# Engineering an antibody Fv against a tapeworm thioredoxin

The target, thioredoxin from Diphyllobothriidae: MVVLKIASSEEFKEKIATGPSIVDFYATWCGPCKMLAPKLEKLAEDTKNVVFLKVDVDECEDLAQTYEVTAMPTIIGFKDGTYVNRVVGANEDQIKELLKKLTE

The starting Fv: VH: EVQLVQSGAEVKKPGESLKISCRGSGYSFTSYYIGWVRQMPGKGLEWMGIIFPGNSSTRYSPSFQGQVTISADKSINTAYLQWSSLKASDTAMYYCARDHTGGDPRPGIYDYWGQGTLVTVSS VL: DIQMTQSPSSLSASVGDRVTITCRASQSIRTSLNWYQQKPGKTPKLLIYAASSLQSGVPSRFSGSGSGTDFTLTISSLQPEDFATYYCQQNVLLKPLSFGQGTKVEIK

Structure prediction before any mutation:
Amino acid sequence: MVVLKIASSEEFKEKIATGPSIVDFYATWCGPCKMLAPKLEKLAEDTKNVVFLKVDVDECEDLAQTYEVTAMPTIIGFKDGTYVNRVVGANEDQIKELLKKLTE
Amino acid sequence: EVQLVQSGAEVKKPGESLKISCRGSGYSFTSYYIGWVRQMPGKGLEWMGIIFPGNSSTRYSPSFQGQVTISADKSINTAYLQWSSLKASDTAMYYCARDHTGGDPRPGIYDYWGQGTLVTVSS
Amino acid sequence: DIQMTQSPSSLSASVGDRVTITCRASQSIRTSLNWYQQKPGKTPKLLIYAASSLQSGVPSRFSGSGSGTDFTLTISSLQPEDFATYYCQQNVLLKPLSFGQGTKVEIK
Repeated sequence: MVVLKIASSEEFKEKIATGPSIVDFYATWCGPCKMLAPKLEKLAEDTKNVVFLKVDVDECEDLAQTYEVTAMPTIIGFKDGTYVNRVVGANEDQIKELLKKLTE
Repeated sequence: EVQLVQSGAEVKKPGESLKISCRGSGYSFTSYYIGWVRQMPGKGLEWMGIIFPGNSSTRYSPSFQGQVTISADKSINTAYLQWSSLKASDTAMYYCARDHTGGDPRPGIYDYWGQGTLVTVSS
Repeated sequence: DIQMTQSPSSLSASVGDRVTITCRASQSIRTSLNWYQQKPGKTPKLLIYAASSLQSGVPSRFSGSGSGTDFTLTISSLQPEDFATYYCQQNVLLKPLSFGQGTKVEIK
């Protein structure tokens, strides 16, 4: 599995609609986001049955506003289109905890 | 203790290039954004941009995009501000500043500042 | 872009006075507002971050309040070392940072 880049709100809604998903809200100028990115790709390879997505907040400001992204990175978990929880910052341990919650 | 030490004052002519430096010590240099701030004589503070020295991720103010280059050399804990061709209007004090860890992971709270580098550009 | 407007541009006050400086944002910035002090010939110094959080080592006579678009820096009892220029600055995530034009506090 790979982390899929979302290009629009419509695509976002489709991708989170069924099953568990995890979304990385990032910016290309965000240093900690860049450090986190390869770790998320590794988790995507190692995790079955969770859709891994990423959203560039400068390209999709409407999504960043909708989910009140005020710090980066912000990682949000969904289950069947419903918000579950979020991790603010590049905290891999908390992201792994969120993944466990999504797969229960 | 946290310190940011900037390079010395510069006197230049229009058209010359310049690279000024900001050396950080007393903290993990690669883990904190460094911002650059201009203050023209008798004027207020203007944000120029930031760099994350750990991977050289940069963001520029729209007012300075394409006018300056922000870079870093993490092997010597140093950030840089650079002009390829100076103008008289570049005459100003230039500060570097470190981002506040209490505001992590969001940049833009500057808790430690360098002493400033005065750049004078005149014929 | 978010414009930050300070009031007043300057003021004169005596030692012991209560001083209030205001800052208005052109759109809501929630609590993403910081205050700096700059004495003549010196580097800026962070006083308040996140609208109301006092930076370590800053005297308790300094306080910040507000949210949304209207913010206030208060000095409860002005001291001789407080004569300086004060700047507000917003750090909203998706917008370029911007400073207010400054407020100069002078001795009367």

The site centres on target Trp29, in a loop, and Gly31, Pro32, Lys34 and Met35, in the adjoining helix. The antibody's heavy chain (HC) covers this stretch and reaches Ala71, Val88 and Gly89 with its third complementarity-determining region (CDR-H3). The light chain (LC) rests against target Val57 and the loop from Val69 to Met72.

Antibody residues are marked HC or LC and numbered sequentially along each chain. Every structure here is computed rather than measured, as is every verdict on whether binding rises, falls or holds. Each mutant is built from and compared with the best design so far, called the parent sequence.

## 1. HC Y33N + HC P105I

Bearing HC Y33N + HC P105I, the Fv is predicted to bind far less strongly. In the parent sequence, HC Tyr33 hydrogen-bonds to the backbone of target Gly31 and lies against Pro32, while HC Pro105 meets target Ala71, Val88 and Gly89. The mutant cannot be placed reliably. Asparagine may lack the necessary reach, and isoleucine may loosen a loop that proline restrains.

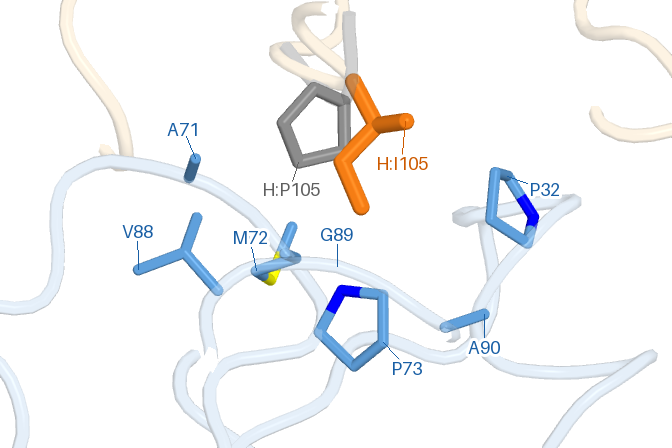
HC P105I near target Ala71, Val88 and Gly89, with the old side chain gray, the new one orange and target residues blue. Throughout, dashed lines are the polar contacts of just the one model drawn; the text follows the consensus of the predictions, so the two can differ.

## 2. HC N55R + HC S57N

Think of HC N55R + HC S57N as a large downgrade to predicted binding. HC Asn55 donates a hydrogen bond to the target's Gly31 backbone, and HC Ser57 touches target Trp29 and hydrogen-bonds to Lys34. No dependable pose emerges for the mutant, but longer side chains could overshoot these close polar partners.

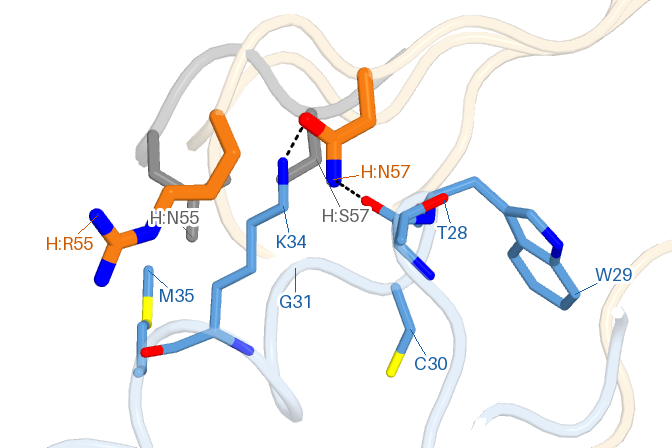
HC N55R + HC S57N beside target Trp29, Gly31 and Lys34.

## 3. HC I50R + HC P105S

The Fv with HC I50R + HC P105S falls far below the parent sequence in computed binding. HC Ile50 only grazes target Trp29, whereas HC Pro105 sits against target Ala71, Val88 and Gly89. The new contacts are uncertain. A bulky charge near the tryptophan or the loss of proline's nonpolar ring could each be costly.

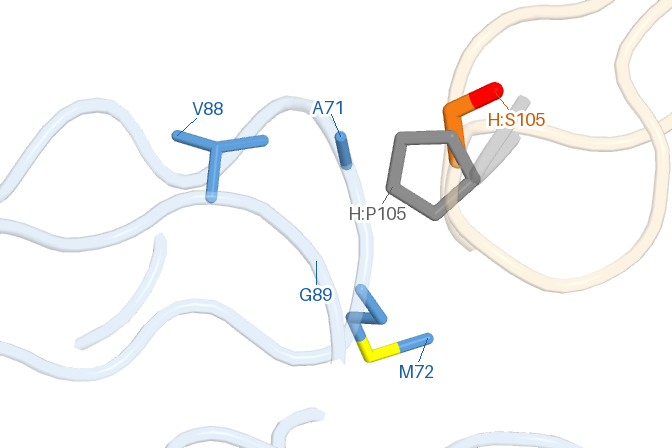
HC P105S, laid onto the parent pose, with target Ala71, Met72, Val88 and Gly89.

## 4. HC R59S + LC L93A

With HC R59S + LC L93A, binding is expected to be much weaker. HC Arg59 leans on target Trp29, and LC Leu93 covers the target loop from Val69 to Met72. Both replacements shorten a side chain and probably surrender packing surface, although the modelled complex is too uncertain to show this.

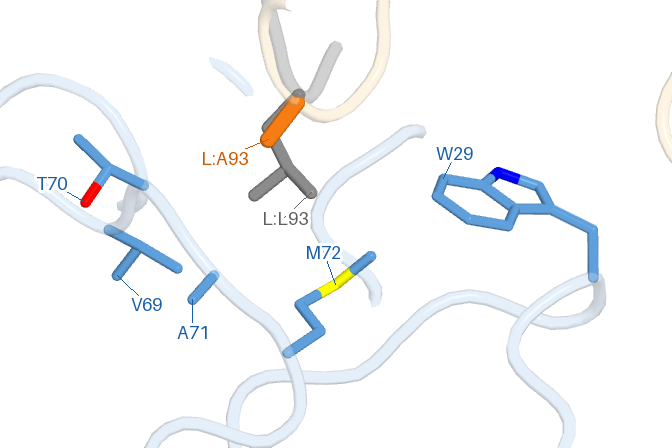
LC L93A, superimposed on the parent pose, beside target Trp29 and Val69 to Met72.

## 5. HC Y33W + HC R106V

HC Y33W + HC R106V amounts to a steep downgrade in modelled binding. Tryptophan keeps HC position 33 aromatic but lacks the hydroxyl suited to bonding with the target's Gly31 backbone. HC Arg106 merely brushes target Thr70 and Ala71, yet with no trustworthy pose and no single replacement to compare, its loss cannot be assumed harmless.

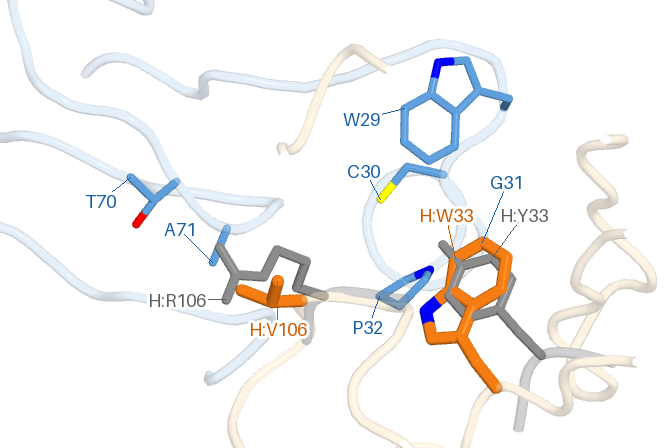
HC Y33W + HC R106V with target Gly31, Pro32, Thr70 and Ala71.

## 6. HC Y33H + HC S57L

The Fv with HC Y33H + HC S57L is predicted to underperform the parent sequence by a wide margin. Both original residues carry hydroxyls and form hydrogen bonds, to target Gly31 and Lys34 respectively. The mutant's placement is unresolved, but histidine may be too short for the first bond, and a leucine side chain cannot make the second.

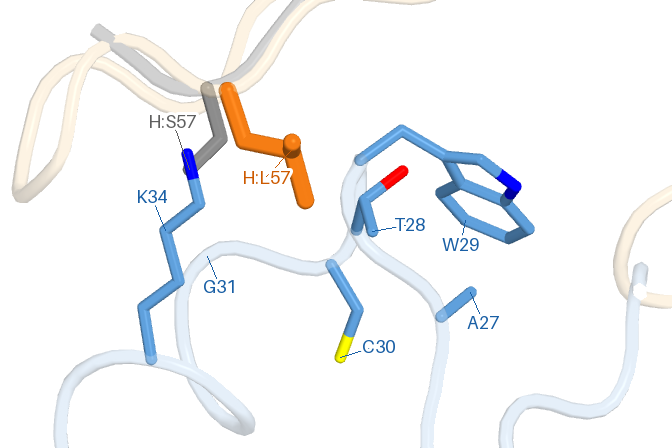
HC S57L, overlaid on the parent pose, near target Trp29, Gly31 and Lys34.

## 7. HC I50L + HC N55R

Carrying HC I50L + HC N55R, the Fv binds far more weakly in the prediction. Leucine is a conservative replacement at the fringe of target Trp29, whereas arginine is much longer than the asparagine that bonds to target Gly31. Suspicion falls on HC N55R, shared with mutant 2, but neither mutant isolates it or gives a reliable structure.

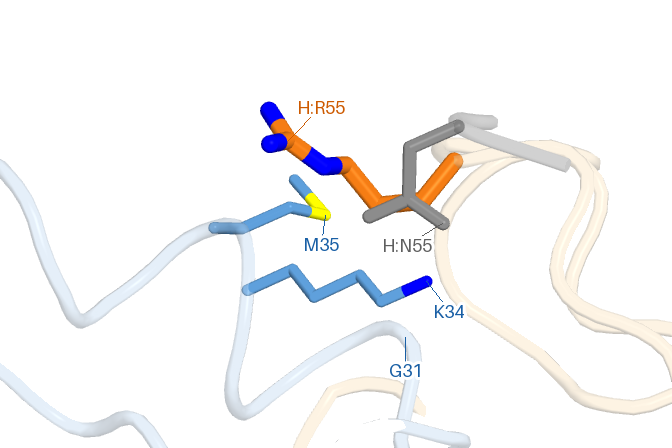
HC N55R beside target Gly31, Lys34 and Met35.

## 8. HC F52L + HC N55S

Think of HC F52L + HC N55S as a major loss of expected binding. The ring of HC Phe52 lies across target Gly31, Pro32 and Met35, next to the hydrogen bond from HC Asn55. Where the new side chains settle is unclear; being smaller, they plausibly leave this end of the helix poorly covered.

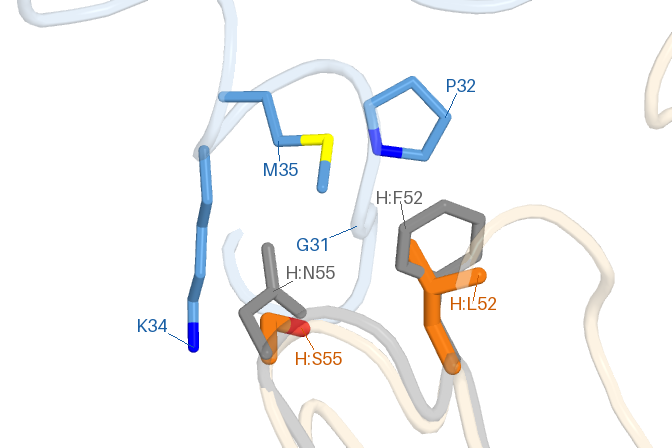
HC F52L + HC N55S, laid onto the parent pose, with target Gly31, Pro32, Lys34 and Met35.

## 9. HC Y33N + LC L93I

The Fv with HC Y33N + LC L93I trails far behind the parent sequence in predicted binding. It again gives up the tyrosine that engages target Gly31 and Pro32, and its pose is doubtful. Isoleucine branches closer to the backbone than leucine and might fit the target's Val69 to Met72 loop less well, although HC Y33N alone could account for the result.

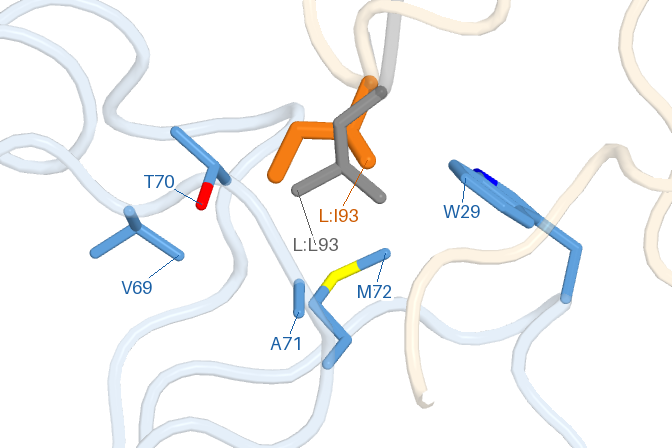
LC L93I against target Trp29 and Val69 to Met72.

## 10. HC F52W + LC N91Q

Bearing HC F52W + LC N91Q, the Fv is predicted to bind more strongly, and both replacements enter the parent sequence. HC Trp52 covers target Gly31, Pro32 and Met35 as phenylalanine does, perhaps more fully with its larger ring. LC position 91 has no lasting target contact before or after, but may contribute indirectly. Elsewhere, LC Leu94 gains contact with target Ala64, and HC Asn55 stops packing against target Lys34.

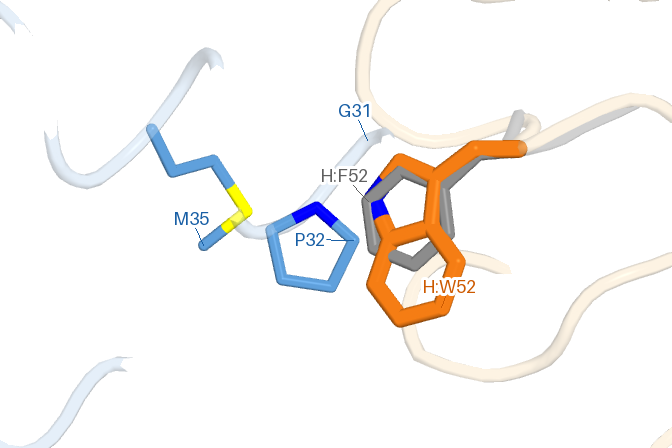
HC F52W with target Gly31, Pro32 and Met35.

## 11. HC Y33W + LC L93Q

Regard HC Y33W + LC L93Q as a severe downgrade to computed binding. In the new parent sequence, HC Tyr33 still bonds to target Gly31, and LC Leu93 touches target Trp29 as well as Val69 to Met72. The mutant has no convincing pose. Losing the tyrosine hydroxyl and bringing a polar amide to a largely nonpolar patch are both plausible penalties.

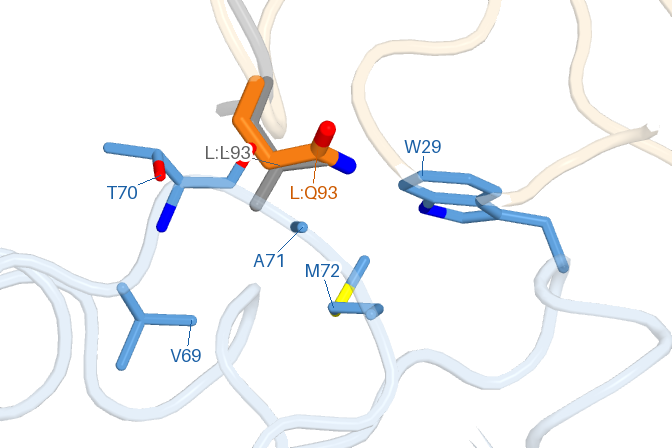
LC L93Q, superimposed on the parent pose, near target Trp29 and Val69 to Met72.

## 12. HC I50K + LC R30P

The Fv with HC I50K + LC R30P is expected to fall far short of the parent sequence. There, HC Ile50 packs against target Trp29, and LC Arg30 forms a salt bridge with target Glu68. The new contacts cannot be read with confidence, but lysine puts charge at a hydrophobic contact, while proline forfeits the ion pair and may distort CDR-L1.

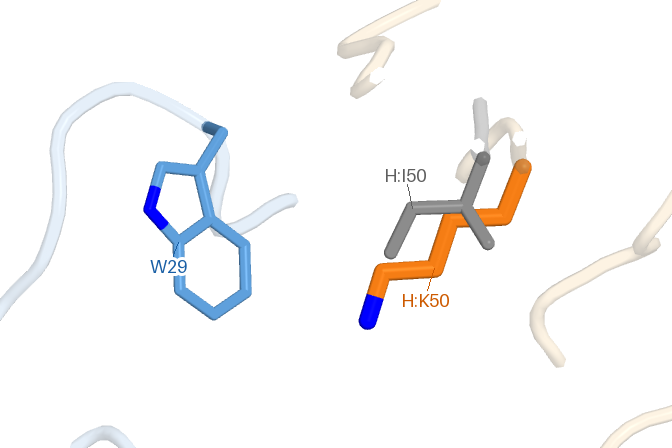
HC I50K next to target Trp29.

## 13. HC S57Q + LC L93F

With HC S57Q + LC L93F, modelled binding is much weaker. HC Ser57 and LC Leu93 both adjoin target Trp29, and the leucine also lines the target's Val69 to Met72 loop. Since both replacements add bulk, crowding is a reasonable inference, though no dependable structure confirms it.

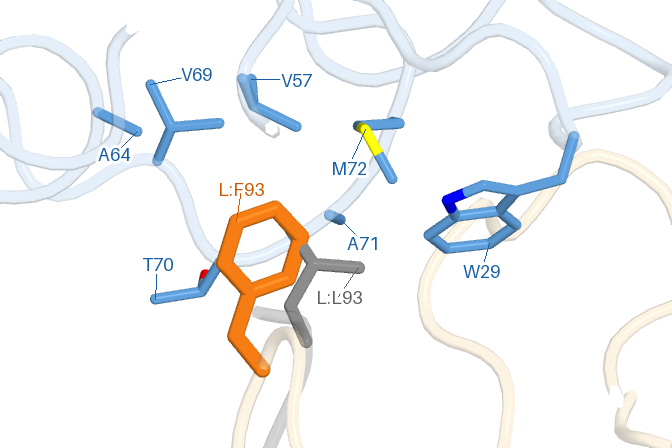
LC L93F among target Trp29, Val57, Ala64 and Val69 to Met72.

## 14. HC S57N + HC T58L

Think of HC S57N + HC T58L as a sharp drop in predicted binding. HC Ser57 rests on target Trp29, which HC Thr58 scarcely reaches. The mutant's position on the target is uncertain. Asparagine may fit poorly beside the tryptophan, or leucine may disturb the local shape of CDR-H2.

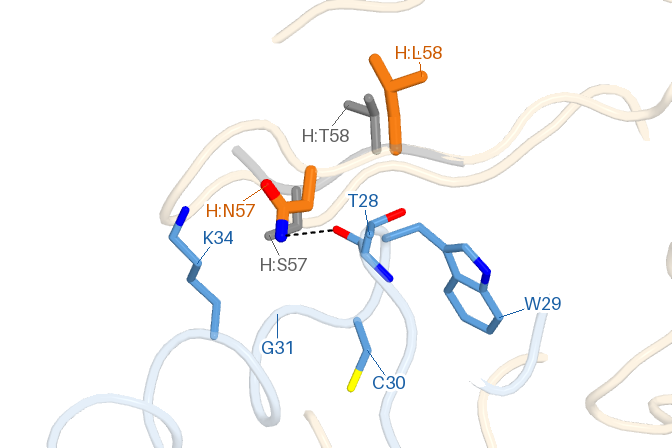
HC S57N + HC T58L near target Thr28, Trp29 and Lys34.

## 15. HC G102A + LC S32L

The Fv with HC G102A + LC S32L is predicted to outbind the parent sequence, and both replacements are kept. Neither position holds a steady target contact in either form. Indeed, HC Pro105 loses contact with target Gly89, and LC Arg30 loses its salt bridge to target Glu68, so the contacts do not explain the gain. Alanine might stiffen CDR-H3, or leucine might improve packing within the antibody.

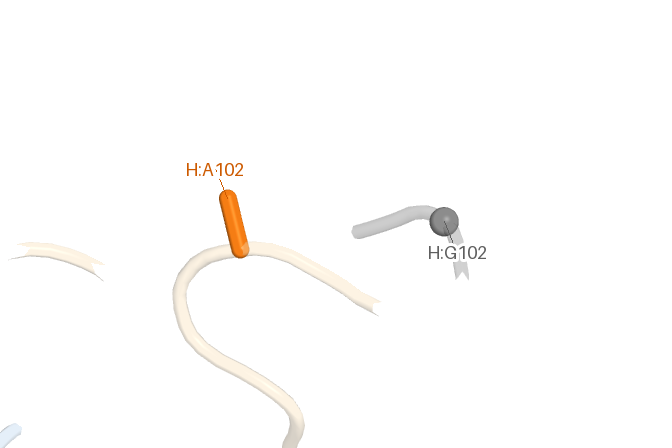
HC G102A, with the old Fv laid onto the new pose and no target residue close enough to draw.

## 16. HC S31D + LC V92G

Bearing HC S31D + LC V92G, the Fv is computed to bind more strongly and becomes the parent sequence. Again, neither the old nor the new residues touch the target consistently. However, LC Lys95 gains a salt bridge with target Glu61, while LC Leu93 loses contact with target Trp29. Glycine may let CDR-L3 adjust to form that bridge, but its effect cannot be separated from that of HC S31D.

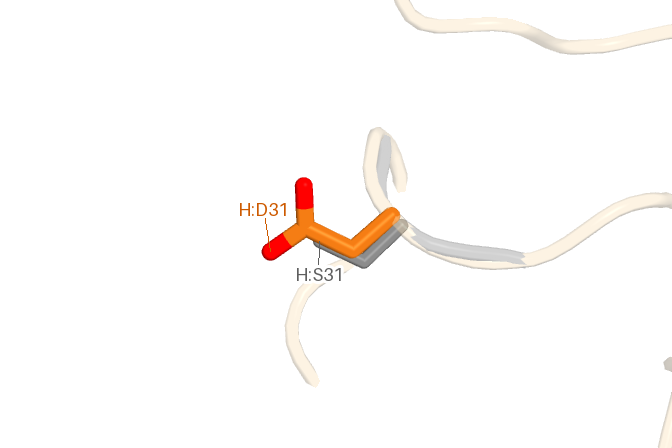
HC S31D, with no target residue near enough to be shown.

## The resulting design

Mutant 16 is the best design overall, with a confidently modelled interface and far better predicted binding than the starting Fv. It carries HC S31D + F52W + G102A and LC S32L + N91Q + V92G.

Its sequence: VH: EVQLVQSGAEVKKPGESLKISCRGSGYSFTDYYIGWVRQMPGKGLEWMGIIWPGNSSTRYSPSFQGQVTISADKSINTAYLQWSSLKASDTAMYYCARDHTAGDPRPGIYDYWGQGTLVTVSS VL: DIQMTQSPSSLSASVGDRVTITCRASQSIRTLLNWYQQKPGKTPKLLIYAASSLQSGVPSRFSGSGSGTDFTLTISSLQPEDFATYYCQQQGLLKPLSFGQGTKVEIK

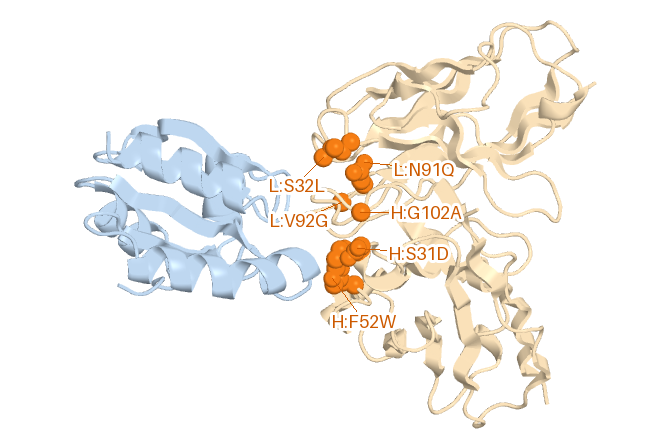
The final complex, with the target pale blue, the Fv pale orange and the side chains that differ from the start as orange spheres.

## What this thioredoxin asks of a binder

At the target helix, the predictions favor aromatic packing flanked by hydrogen bonds. HC Trp52 covers target Gly31, Pro32 and Met35, while HC Tyr33 and HC Asn55 bond to the Gly31 backbone. Small, polar HC Ser57 bonds to target Lys34 and joins hydrophobic HC Ile50 and the long side chain of HC Arg59 around target Trp29.

Along the neighbouring loops, they favor nonpolar side chains and backbone recognition. HC Pro105 touches target Val88 and makes a main-chain hydrogen bond with Met72, and HC Arg106 bonds to the target's Thr70 backbone. LC Leu93 covers target Thr70 to Met72, LC Leu94 meets target Val57 and Ala64, and LC Lys95 supplies a positive charge for target Glu61.

The predictions disfavor mutants that replace HC Tyr33, Asn55 or Pro105, enlarge HC Ser57, put charge at HC position 50, or exchange LC Leu93. Because all replacements come in pairs, these cautions do not establish individual effects. The favored course is to preserve this core, keep a large aromatic ring at HC position 52, and vary the CDR positions that make no steady contact with the target.